The binder covered the N-terminal stretch of a CBM6 domain-containing protein from Melissococcus plutonius, a surface made of two strand segments and the short loop between them.

Target sequence: MQLGADQAYGGSVYQEIQLPKGKYHFCLDKNSLGDLDIAKVIIQDGKRKTYEFSLKEKTNGWQTKEWKDIEITSGKAKIGLYVKSKTGGHYLKIDNLSLTKQTDE

Starting design, an 81-residue minibinder: STLYLVIPIPPGTTVGVDLWYGDQVVELKIRREDDRNRATVIVRLDDGREYELDLRSRRRDGTIRLRIELPDGSVIIIIIQ

The binder's first strand paired through backbone hydrogen bonds with target Gln2, Gly4 and Asp6, and its second with target Gly10, Ser12 and Tyr14. Every structure and effect on binding described here is a computational prediction, with nothing measured. Each step mutated the parent, meaning the best design up to that point.

Step 1 was Val6Glu, in the binder's first strand, where valine had paired with target Gln2 through the backbone alone. The modelled interface improved. Glutamate kept that pairing and added a side-chain hydrogen bond to the same glutamine, whose amide probably suited a polar neighbour better. This design became the parent.

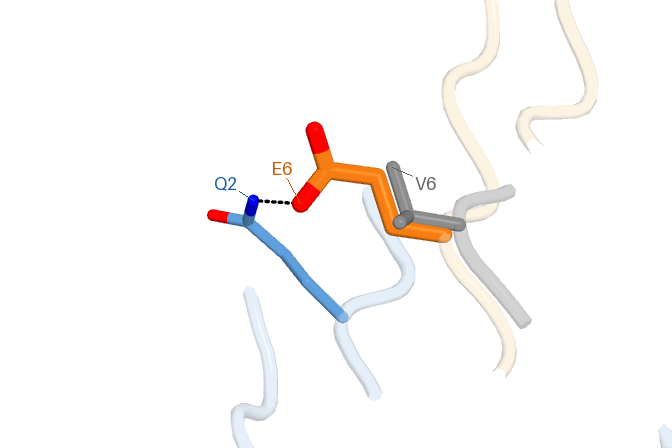
Val6Glu beside target Gln2, with the old side chain in gray, the new one in orange and target residues in blue. In every panel, a dashed line is a polar contact in that particular model; the description keeps to bonds found in a majority of the models.

Step 2 combined Leu5Phe/Tyr21Phe. Leu5, in the first strand, had rested against target Leu3 and Val13. Tyr21, in the second, had contacted target Ala5, Gln7 and Tyr9 and hydrogen-bonded to target Asp6. Predicted affinity decreased sharply, and the pair was dropped. Phe5 additionally reached target Met1, while Phe21 kept only target Ala5, and binder Ser1 gained a hydrogen bond to target Gln7. Crowding at position 5 or lost contacts at 21 could have been responsible, and this step could not separate them.

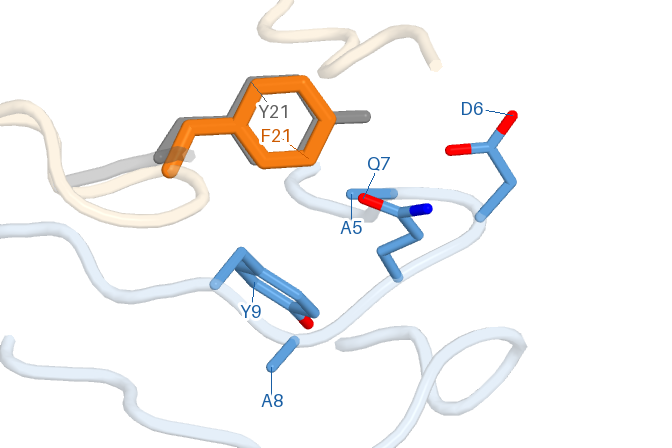
Tyr21Phe with target Ala5, Asp6, Gln7, Ala8 and Tyr9.

Step 3 introduced Thr14Lys/Tyr21Arg in the second strand. Thr14 had only grazed target Gln15, whereas Tyr21 had lain against the target's loop and Tyr9. The pair was predicted to weaken binding and was not kept. Lys14 stayed peripheral. Arg21 formed a salt bridge with target Asp6 and a hydrogen bond to the backbone of target Ala8, but lost target Gln7, and binder Leu3 parted from target Leu3. The new polar bonds may not have repaid the lost packing.

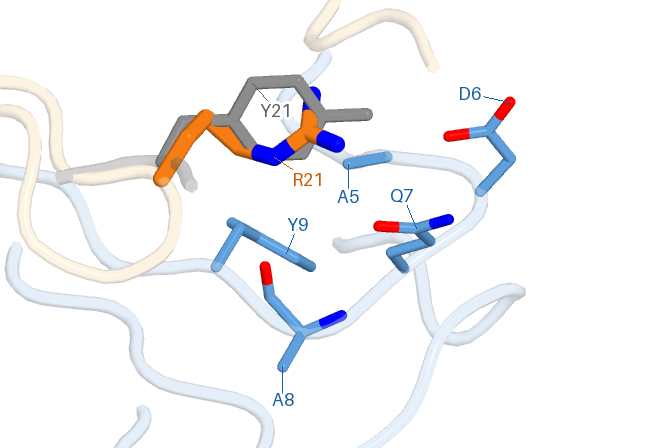
Tyr21Arg with the target segment from Ala5 to Tyr9.

Step 4 made Val15Thr/Lys29Val. Val15, in the second strand, had brushed target Val13, Tyr14 and Gln15, and Lys29 had reached from the third strand to hydrogen-bond with target Tyr14. The modelled interface deteriorated, so the parent stood. Thr15 made the same faint contacts, but the short, nonpolar Val29 had no lasting contact with the target. Losing the lysine's bond was a plausible cause, though it was not tested alone.

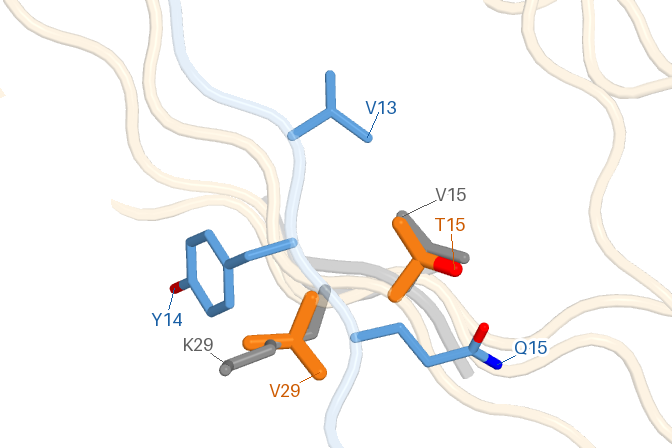
Val15Thr/Lys29Val with target Val13, Tyr14 and Gln15.

Step 5 was Leu3His, replacing a first-strand leucine that had nestled among target Leu3, Ala5 and Tyr9. It was predicted to diminish binding greatly and was discarded. Histidine kept target Ala5 and Tyr9 but not target Leu3, and binder Tyr21 lost its contacts with target Ala5, Asp6 and Gln7. A polar imidazole apparently fitted this hydrophobic patch poorly and unsettled its neighbour as well.

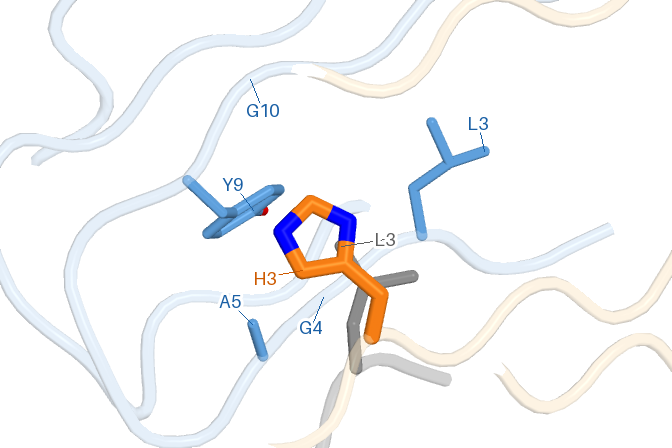
Leu3His with target Leu3, Gly4, Ala5, Tyr9 and Gly10.

Step 6 paired Leu5Arg/Val15Leu. Leu5 had sat against target Leu3 and Val13, while Val15 had made only glancing contacts around target Tyr14. Predicted affinity decreased steeply, and the parent was retained. The binder could not be placed reliably, so no new contacts could be read. Putting a charge among nonpolar target side chains seemed the likelier problem, although Leu15 may have contributed.

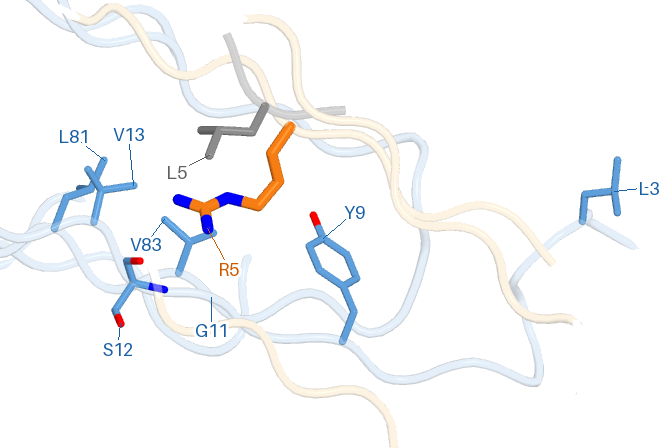
Leu5Arg with target Leu3, Tyr9, Gly11, Ser12, Val13, Leu81 and Val83.

Step 7 was Glu6Pro, at the residue that had bonded to target Gln2 through both backbone and side chain. The modelled interface deteriorated severely, and glutamate stayed. Proline merely leaned on the glutamine, and the backbone bonds from binder Thr2 to target Asp6 and from binder Tyr4 to target Gly4 also disappeared. Proline has no amide hydrogen to donate and restricts the backbone, which probably unzipped the strand pairing.

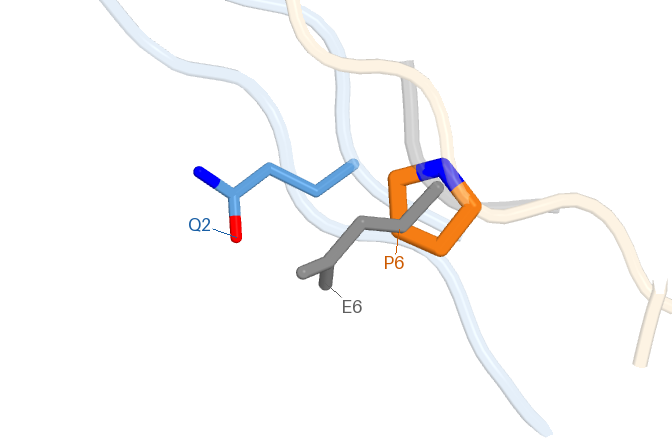
Glu6Pro next to target Gln2.

Step 8 tried Tyr21Phe/Arg58Glu. Tyr21 had hydrogen-bonded to target Asp6 and contacted target Ala5, Gln7 and Tyr9, while Arg58, in a binder loop, had no stable contact. The pair was predicted to strengthen binding and became the parent. Phe21 lay against target Gln7 and Tyr9, and Glu58 stayed clear of the target. The contacts did not explain the gain, and neither mutation could be credited alone. The tyrosine hydroxyl was evidently dispensable here, which made Leu5Phe the stronger suspect in step 2.

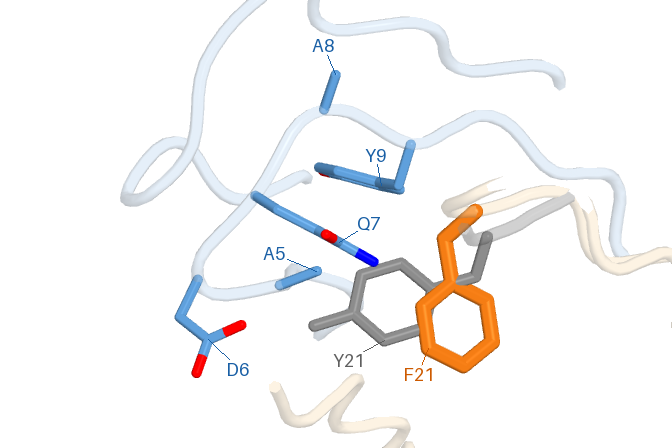
Tyr21Phe alongside target Ala5 through Tyr9.

Step 9 brought in Leu3Tyr/Gly16Arg. Leu3 had occupied the patch formed by target Leu3, Ala5 and Tyr9, and Gly16, in the second strand, had paired with the backbone of target Tyr14. Predicted affinity decreased, and both were set aside. Tyr3 kept its packing and bonded to the backbone of target Gly10, and binder Tyr4 reached target Tyr91. Arg16 remained paired and leaned on target Tyr14, but binder Lys29 lost its bond to that residue. The arginine may have displaced the lysine, or burying the new hydroxyl may have been costly.

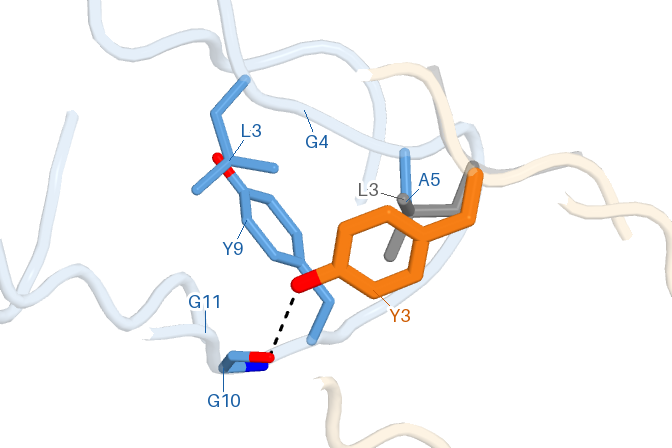
Leu3Tyr with target Leu3, Gly4, Ala5, Tyr9, Gly10 and Gly11.

Step 10 was Tyr4Lys/Leu19Ala. Tyr4 had paired with the backbone of target Gly4, and Leu19, in the second strand, had touched target Leu3. The modelled interface was essentially unchanged, and the parent was kept. Lys4 preserved the pairing, Ala19 only skimmed target Gly10 and Gly11, and binder Trp20 picked up target Ala8. Position 4 seemed to contribute mainly its backbone, and the packing from Leu19 appeared expendable in this combination.

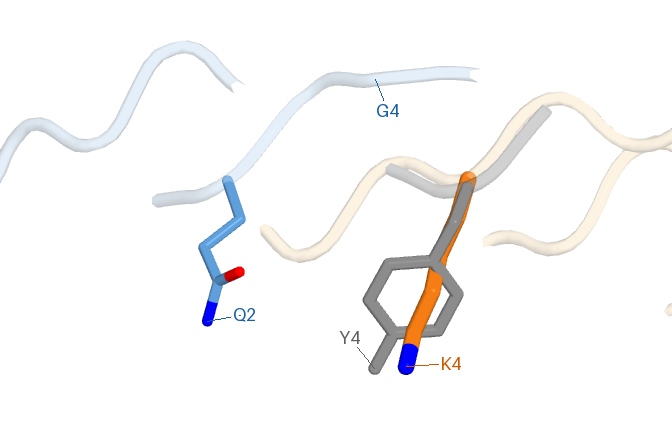
Tyr4Lys with target Gln2 and Gly4.

Step 11 combined Ser1Asp/Gly16Pro. Ser1, at the binder's N-terminus, had touched target Gln7, and Gly16 had paired with target Tyr14. The mutations were predicted to weaken binding substantially and were rejected. Asp1 still met target Gln7 but brought a negative charge close to target Asp6. Pro16 kept a backbone bond and pressed on target Tyr14, while binder Lys29 lost that tyrosine and binder Leu3 lost target Leu3. Both charge repulsion and crowding at position 16 were plausible causes.

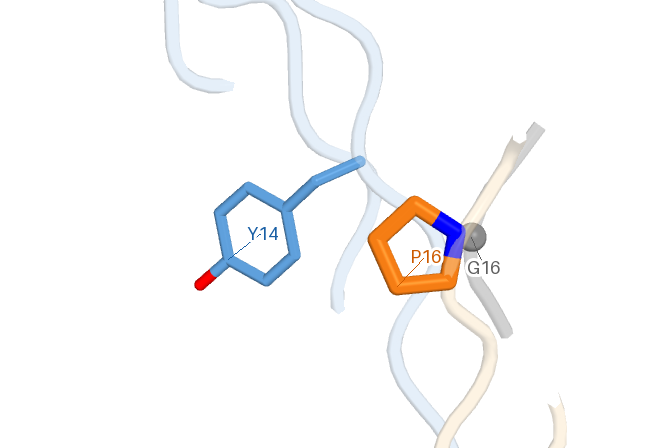
Gly16Pro beside target Tyr14.

Step 12 was Ser74Arg, in the binder's seventh strand, where serine had made no consistent contact. Predicted affinity stayed about level, so the mutation was not carried forward. Arginine hydrogen-bonded to target Gln7, and binder Phe21 exchanged target Tyr9 for target Ala5. A bond at the rim, competing with water and restraining a flexible side chain, may have offered little net benefit.

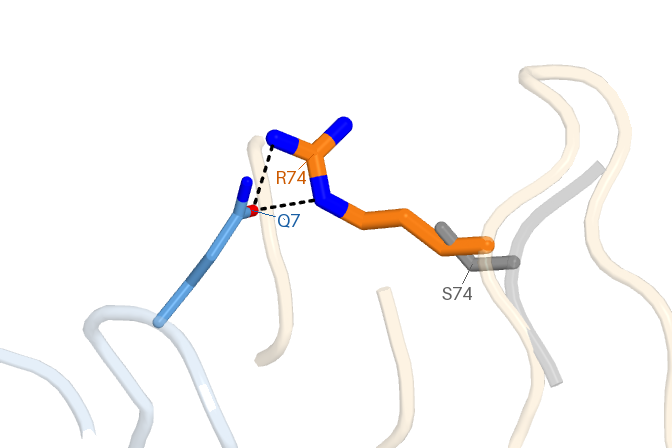
Ser74Arg with target Gln7.

Step 13 made Leu3Phe/Ser74Tyr. Leu3 had contacted target Leu3, Ala5 and Tyr9, and Ser74 had stood apart from the target. The modelled interface held roughly steady, and the parent remained. Phe3 retained all the leucine's partners and added target Gly4, while Tyr74 rested on target Gln7. Position 3 apparently had room for a nonpolar ring, suggesting that histidine had suffered from its polarity more than its size.

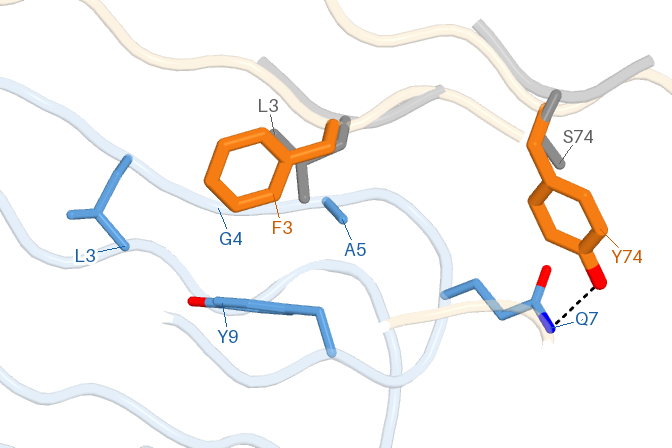
Leu3Phe/Ser74Tyr with target Leu3, Gly4, Ala5, Gln7 and Tyr9.

Step 14 introduced Trp20Asp/Val25Leu. Trp20, in the second strand, had paired with the backbone of target Gly10 and covered target Gly10 and Gly11. Val25, in the third, had no persistent contact. The pair was predicted to boost binding and became the parent. Asp20 kept the pairing and the contact with target Gly10, Leu25 stayed off the target, and binder Phe21 shifted from target Tyr9 to target Ala5. The large indole was evidently unnecessary over these glycines, but the contacts gave no clear reason for the gain, which could have come from either mutation.

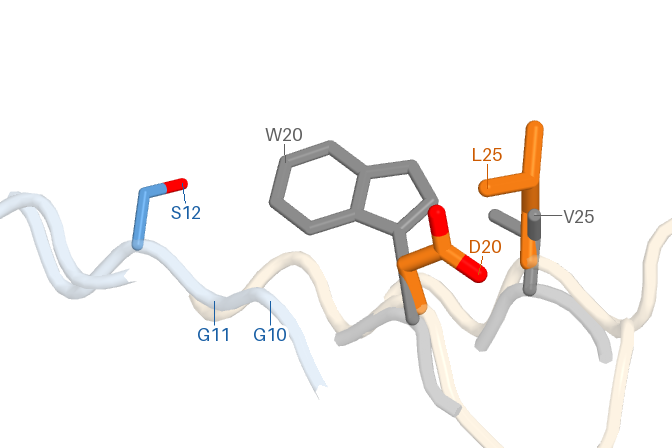
Trp20Asp/Val25Leu with target Gly10, Gly11 and Ser12.

Step 15 was Leu5His/Ile7Val, both in the first strand. In this parent Leu5 had lain against target Met1 and Leu3, and Ile7 had just brushed target Val13. Predicted affinity decreased drastically, and the pair was discarded. No trustworthy binding geometry emerged. Histidine in a nonpolar site was the more probable cause, since the valine was a conservative change at a marginal contact, though neither was isolated.

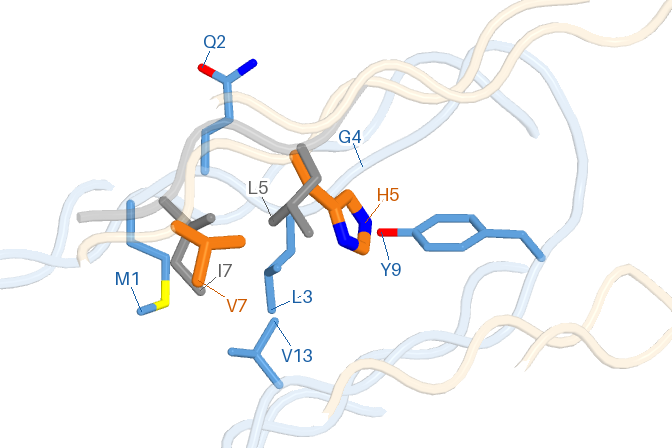
Leu5His/Ile7Val with target Met1, Gln2, Leu3, Gly4, Tyr9 and Val13.

Step 16 was Phe21Met, replacing a ring that had rested on target Ala5 and Gln7. The modelled interface was little altered, and phenylalanine was retained. Met21 lost that packing but made a hydrogen bond involving the backbone with target Gln7. The exchange may have roughly balanced, suggesting that this position did not strictly need an aromatic ring.

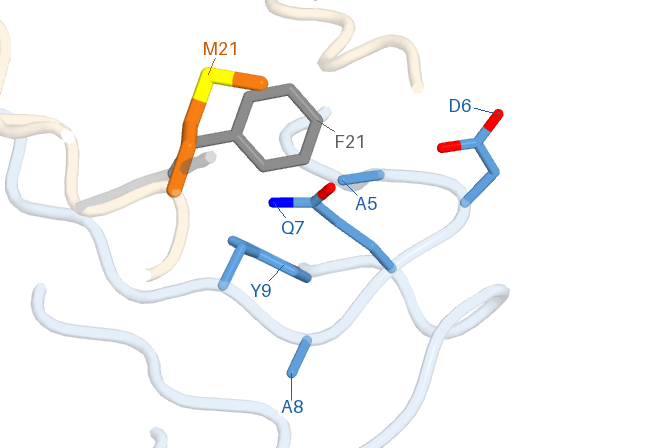
Phe21Met with target Ala5, Asp6, Gln7, Ala8 and Tyr9.

The best design overall came from step 14 and carried Val6Glu/Trp20Asp/Tyr21Phe/Val25Leu/Arg58Glu. Its interface was modelled with confidence, and its predicted binding was far stronger than that of the starting design. The side-chain bond from binder Glu6 to target Gln2 was no longer evident in this model, although their backbone pairing remained.

Final sequence: STLYLEIPIPPGTTVGVDLDFGDQLVELKIRREDDRNRATVIVRLDDGREYELDLRSERRDGTIRLRIELPDGSVIIIIIQ

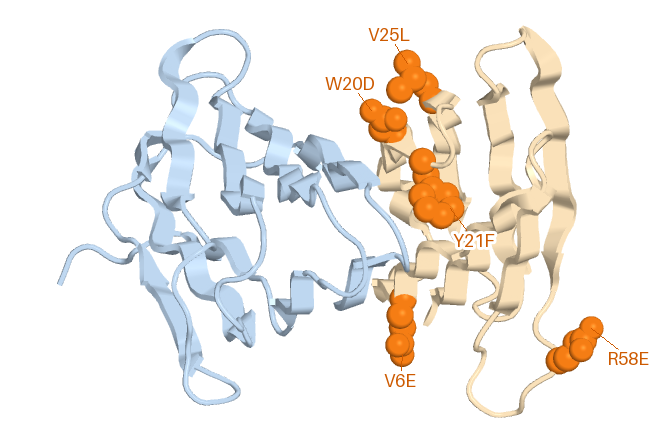
The whole final complex, with the target in pale blue, the binder in pale orange and side chains that differ from the start as orange spheres.

Against this target, the predictions favored intact strand pairing on both sides, from binder positions 2, 4 and 6 to target Asp6, Gly4 and Gln2, and from binder positions 16, 18 and 20 to target Tyr14, Ser12 and Gly10. Glutamate was preferred to valine at 6, while lysine at 4 and aspartate at 20 were accommodated. Between the paired strands, they favored nonpolar side chains over target Met1, Leu3, Ala5 and Tyr9: leucine or phenylalanine at binder position 3, and leucine at 5, where every replacement came with a large predicted loss. Phenylalanine or methionine suited position 21, and extra contacts from position 74 brought no clear benefit.

The predictions argued most directly against proline at binder position 6 and histidine at 3. On the less certain evidence of paired mutations, they also disfavored polar or bulkier residues at 5, arginine at 21 and an acidic residue at 1 near target Asp6, and they favored keeping binder Gly16 with Lys29 free to reach target Tyr14.